Engineer: A helix-borne tryptophan, flanked by hydrophobic and acidic residues, marks this site on a DUF664 domain-containing protein from Catenulispora.

The target sequence is: MLTRLHPPIAADERASLNAFLDGARAAIRASCSGVSDTDARRIALPGSGLTLCGAVSHLRWAEATWFEVALRGERDRAPTQDYLTDPDVPLAQLLDEYDAQCDLSRAIVATLSLDTSVAGGGTRYNVRWILLHMLEETRRLLGLIEAVRELVAAGSVTG

The starting nanobody is: QVQLQESGGGLVQAGGSLRLSCAASGSLDGLLVVGWYRQAPGKEREQVAGIFVFGITGYADSVKGRFTISRDNDTVYLQMNSLKPEDTAVYYCAASKSSLLPYRGDIDYWGQGTQVTVSS

Analyst: All structures and binding outcomes here are computational estimates, and none is measured. Numbering runs sequentially along each chain, without an antibody scheme.

Engineer: Binder Phe54, in CDR2, rests against target Trp66, Ala70, Val118, Ala119, Gly120 and Tyr125. Is Phe54 to Lys harmful or helpful?

Analyst: Harmful, by prediction. No reliable pose emerges, probably because a charged amine suits this hydrophobic patch poorly.

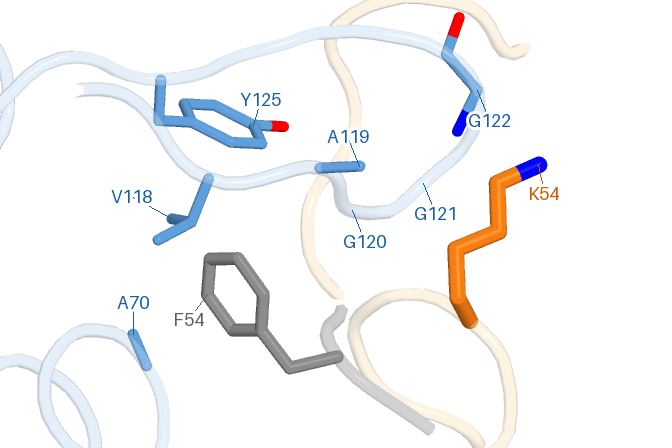
Phe54 to Lys overlaid near target Ala70, Val118 and Tyr125, with the old side chain gray, the new orange and the target blue. The close-ups each come from a single predicted structure, whose polar contacts are dashed; a bond that most other predictions lack is treated as absent in the text.

Engineer: Neighboring Val53 touches target Gly120 and Tyr125. Is the binder improved by Val53 to Asn?

Analyst: It appears not; predicted binding worsens. The pose is uncertain, and burying a polar amide here may be costly.

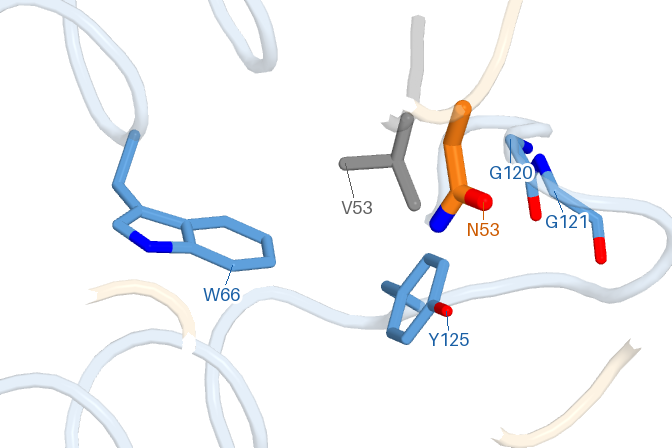
Val53 to Asn overlaid near target Trp66, Gly120 and Tyr125.

Engineer: Claim: Phe54 to Val, replacing the ring against target Trp66 and Tyr125, improves binding. Agree or disagree?

Analyst: Disagree; it is predicted to bind worse, without a dependable pose. Valine is hydrophobic but probably too short to span the patch.

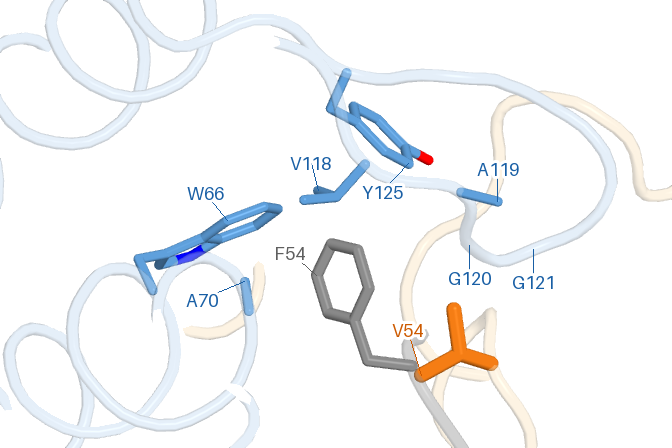
Phe54 to Val overlaid near target Trp66, Ala70 and Tyr125.

Engineer: In CDR3, Leu100 touches target Thr65 and Trp66, Tyr103 meets target Leu144 and hydrogen-bonds to Arg140, and Asp106 salt-bridges that arginine. Is combining Leu100 to Arg, Tyr103 to Phe and Asp106 to Tyr harmful or helpful?

Analyst: Very helpful, the predictions suggest, and this becomes the parent sequence. Arg100 salt-bridges target Asp76 and Asp82, hydrogen-bonds to Thr65 and touches Trp61. Phe103 meets target Leu50 and Tyr83, while Tyr106 lies along target Glu137, Arg140, Leu141 and Leu144. Charge pairing and aromatic packing may both contribute.

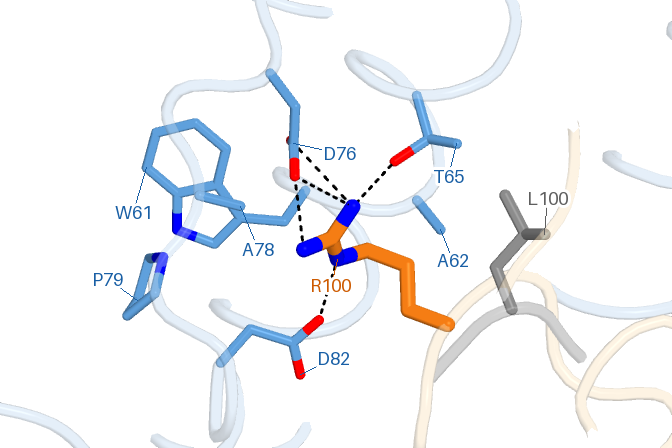
Leu100 to Arg among target Trp61, Thr65, Asp76 and Asp82.

Engineer: Is this parent improved by reverting only Arg100 to Leu, replacing the partner of those target aspartates?

Analyst: It appears not; computed binding worsens sharply. Leucine only grazes target His58 and Glu137. This isolates the arginine as important here, probably through its salt bridges and hydrogen bond.

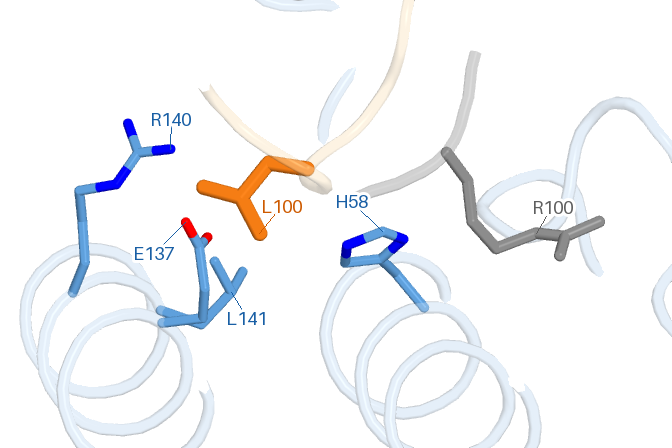
Arg100 to Leu overlaid near target His58, Glu137 and Arg140.

Engineer: Binder Ile56, in CDR2, touches target Asp76. In CDR3, Lys97 brushes target His133 and Arg140, and Leu101 brushes target Thr80 and Tyr83. Claim: Ile56 to Ala, Lys97 to Arg and Leu101 to Val together beat the parent. Agree or disagree?

Analyst: Disagree; modelled binding is far worse. Ala56 still touches target Asp76, and the other two remain peripheral. Binder Ser98 and Ser99 lose hydrogen bonds to target His58 and His133, respectively, suggesting a disturbed loop, but no single substitution can be blamed.

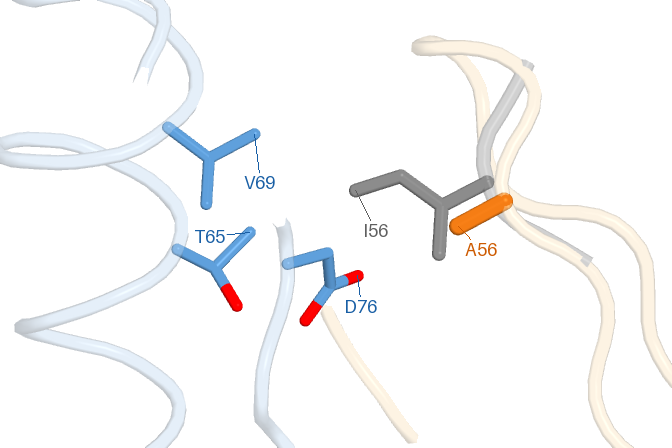
Ile56 to Ala beside target Thr65, Val69 and Asp76.

Engineer: Binder Ser98 hydrogen-bonds to target His58 and Glu137, Arg100 holds the aspartates, and Tyr106 covers target Leu141 and Leu144. Is combining Ser98 to Thr, Arg100 to Leu and Tyr106 to Phe harmful or helpful?

Analyst: Very harmful, by prediction, with no trustworthy pose. Losing arginine could be enough, so the two conservative substitutions cannot be judged.

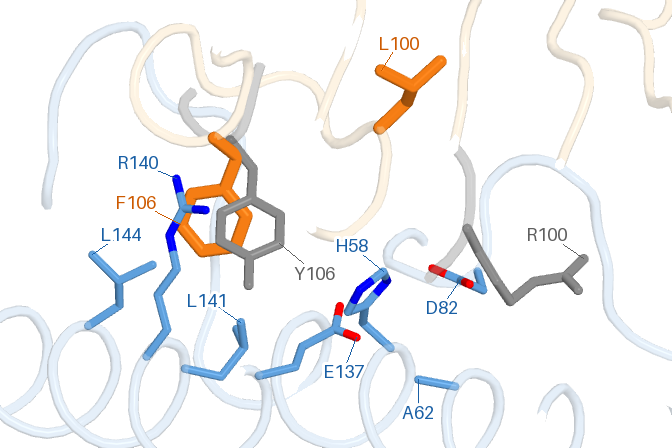
Arg100 to Leu and Tyr106 to Phe overlaid near target Asp82, Arg140 and Leu144.

Engineer: Is the binder improved by Arg100 to Lys, which keeps a positive charge for target Asp76 and Asp82?

Analyst: It appears not; expected binding falls steeply, and the pose is unresolved. Charge alone seems insufficient: arginine's broad guanidinium group can bridge more partners than lysine's amine.

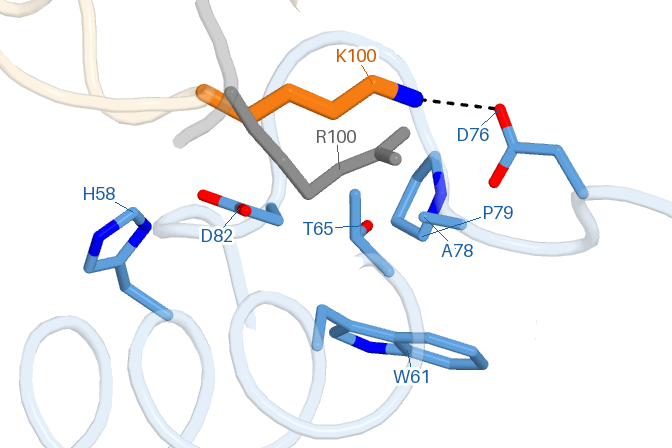
Arg100 to Lys near target Thr65, Asp76 and Asp82.

Engineer: Claim: Ser98 to His, Arg100 to Phe and Tyr106 to Asp, replacing partners of target His58, Asp82 and Leu141 respectively, make a better binder. Agree or disagree?

Analyst: Disagree; it is predicted to bind far worse. In a shifted pose, His98 hydrogen-bonds to target Glu137, Phe100 meets target Leu50, His58, Tyr83 and Leu141, and Asp106 salt-bridges target Arg140. These apparently cannot replace the lost interactions.

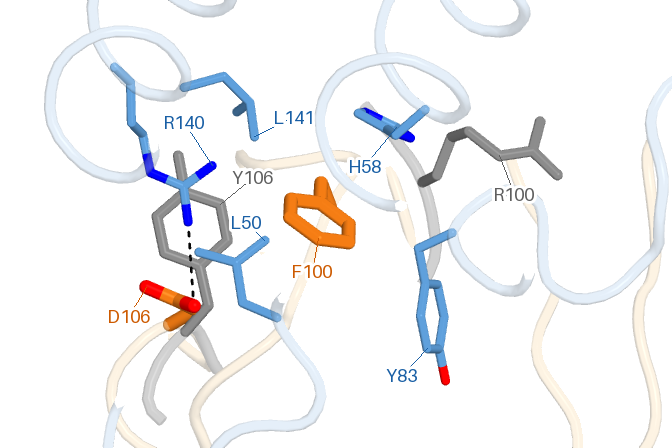
Arg100 to Phe and Tyr106 to Asp overlaid near target Leu50, Tyr83 and Arg140.

Engineer: Binder Ser99 sits against target Ala62 and hydrogen-bonds to Trp66, His133 and Glu137. Is Ser99 to Tyr harmful or helpful?

Analyst: Harmful, the predictions indicate. Tyrosine lies against target Glu137 and Arg140 instead, and binder Ser98 also loses its hydrogen bonds. The ring is probably too bulky for serine's niche.

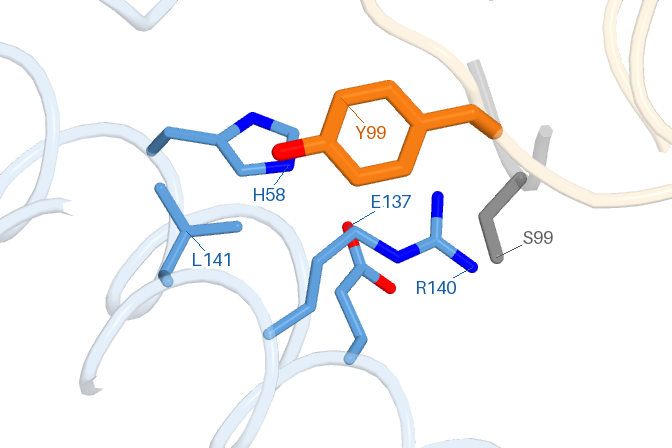
Ser99 to Tyr overlaid near target His58, Glu137 and Arg140.

Engineer: Binder Leu101 only skims target Thr80 and Tyr83. Is the parent improved by Leu101 to Met?

Analyst: It appears not; computed binding hardly changes, so leucine stays. Methionine adds only faint contact with target His58 and Asp82, probably too little to matter.

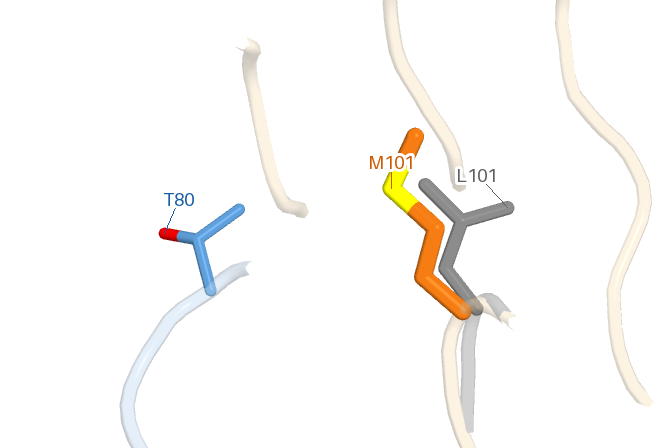
Leu101 to Met beside target Thr80.

Engineer: Binder Val33, in CDR1, has no consistent target contact. Claim: the Val33 to Ala variant beats the parent. Agree or disagree?

Analyst: Agree, it is predicted to bind better and becomes the parent sequence. Ala33 also lacks consistent contact, so the effect may be indirect. Binder Gln47, Pro102 and Phe103 gain contacts with target Gln81, His58 and Gly49, respectively, while binder Leu32 and Ser99 lose some. Perhaps the smaller side chain lets the loops resettle.

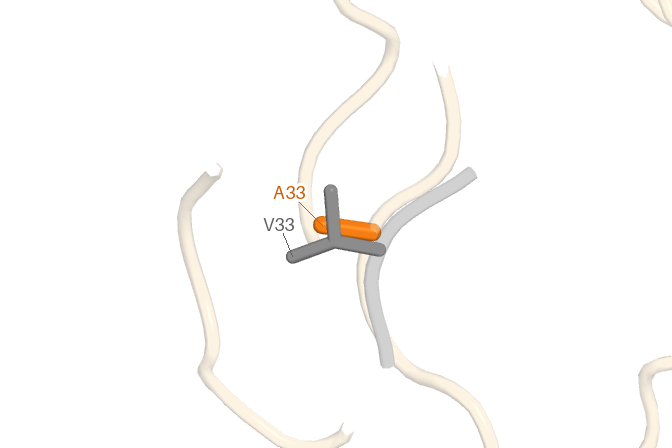
Val33 to Ala, with no target residue close enough to draw.

Engineer: Binder Tyr59, in CDR2, makes a backbone hydrogen bond to target Thr80. Arg100 holds both aspartates, and Phe103 touches target Gly49, Leu50, Tyr83, Leu141 and Leu144. Is combining Tyr59 to Ser, Arg100 to Lys and Phe103 to Asn harmful or helpful?

Analyst: Strongly harmful, as modelled. Ser59 scarcely reaches target Thr80, and Lys100 pairs with target Asp76 but not Asp82. Asn103 hydrogen-bonds to the backbone of target Ser48 and keeps Tyr83, but leaves the leucines. Each loss may contribute.

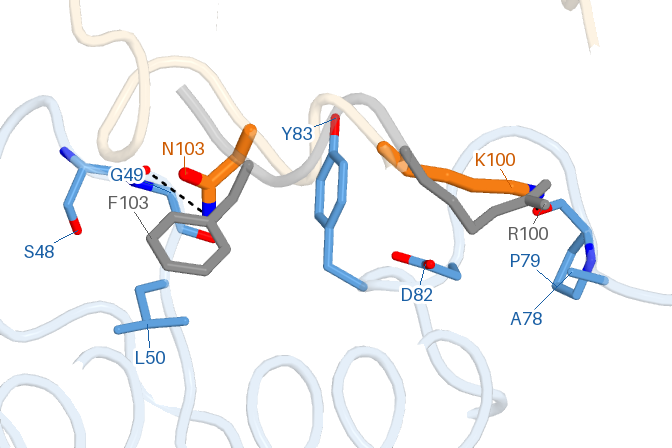
Arg100 to Lys and Phe103 to Asn near target Ser48, Asp82 and Tyr83.

Engineer: Besides its salt bridges, Arg100 hydrogen-bonds to target Thr65 and the Pro79 backbone. Is the binder improved by Arg100 to Tyr?

Analyst: It appears not; predicted binding is much worse, with no convincing pose. A neutral ring presumably cannot satisfy the aspartates.

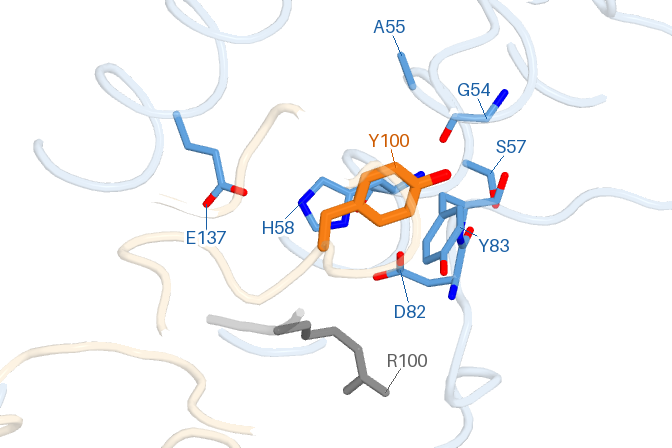
Arg100 to Tyr overlaid near target His58, Asp82 and Tyr83.

Engineer: Claim: Phe54 to Leu, Arg100 to Tyr and Phe103 to Asn, replacing partners of target Trp66, Asp76 and Leu50 respectively, improve the parent. Agree or disagree?

Analyst: Disagree; computed binding is far worse. The binder moves, leaving Leu54 on target Val69, Ala70 and Tyr125, Tyr100 on target His58 and Tyr83, and Asn103 on target Ser48. Lost salt bridges and reduced packing plausibly share the blame.

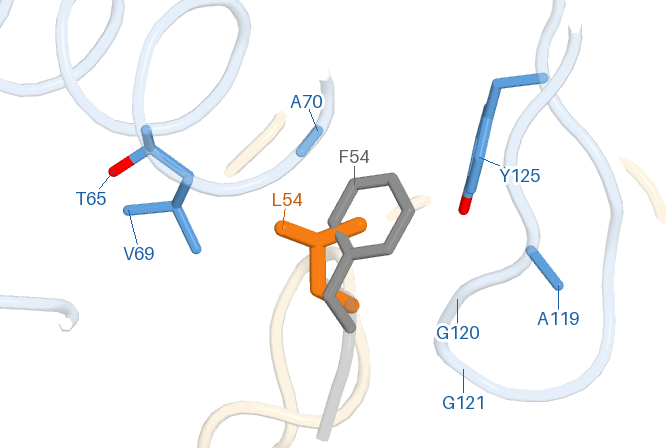
Phe54 to Leu near target Val69, Ala70 and Tyr125.

Engineer: Which design comes out best?

Analyst: The one carrying Val33 to Ala, Leu100 to Arg, Tyr103 to Phe and Asp106 to Tyr. Its interface is confidently modelled, and its predicted binding far exceeds the starting nanobody's.

Its sequence is: QVQLQESGGGLVQAGGSLRLSCAASGSLDGLLAVGWYRQAPGKEREQVAGIFVFGITGYADSVKGRFTISRDNDTVYLQMNSLKPEDTAVYYCAASKSSRLPFRGYIDYWGQGTQVTVSS

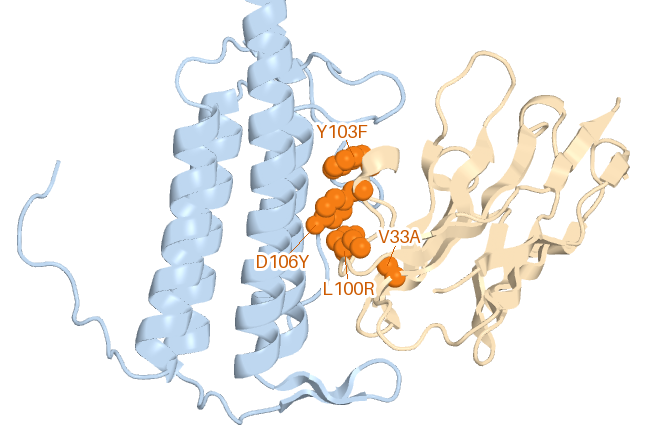
The final complex, with the target pale blue, the binder pale orange and the substituted side chains as orange spheres.

Engineer: What does this target want from a binder?

Analyst: The predictions favor arginine at binder position 100, bridging target Asp76 and Asp82, and hydrophobic Val53 and Phe54 against target Trp66 and Tyr125. Aromatic rings at 103 and 106 appear to suit the surface around target Leu141 and Leu144, though neither is tested alone. Small residues seem preferable at 33 and 99, while binder Ser98 supplies hydrogen bonds and position 101 tolerates methionine. The predictions discourage polar replacements at 53 or 54, shrinking Phe54, adding bulk at 99, and replacing Arg100, even with lysine.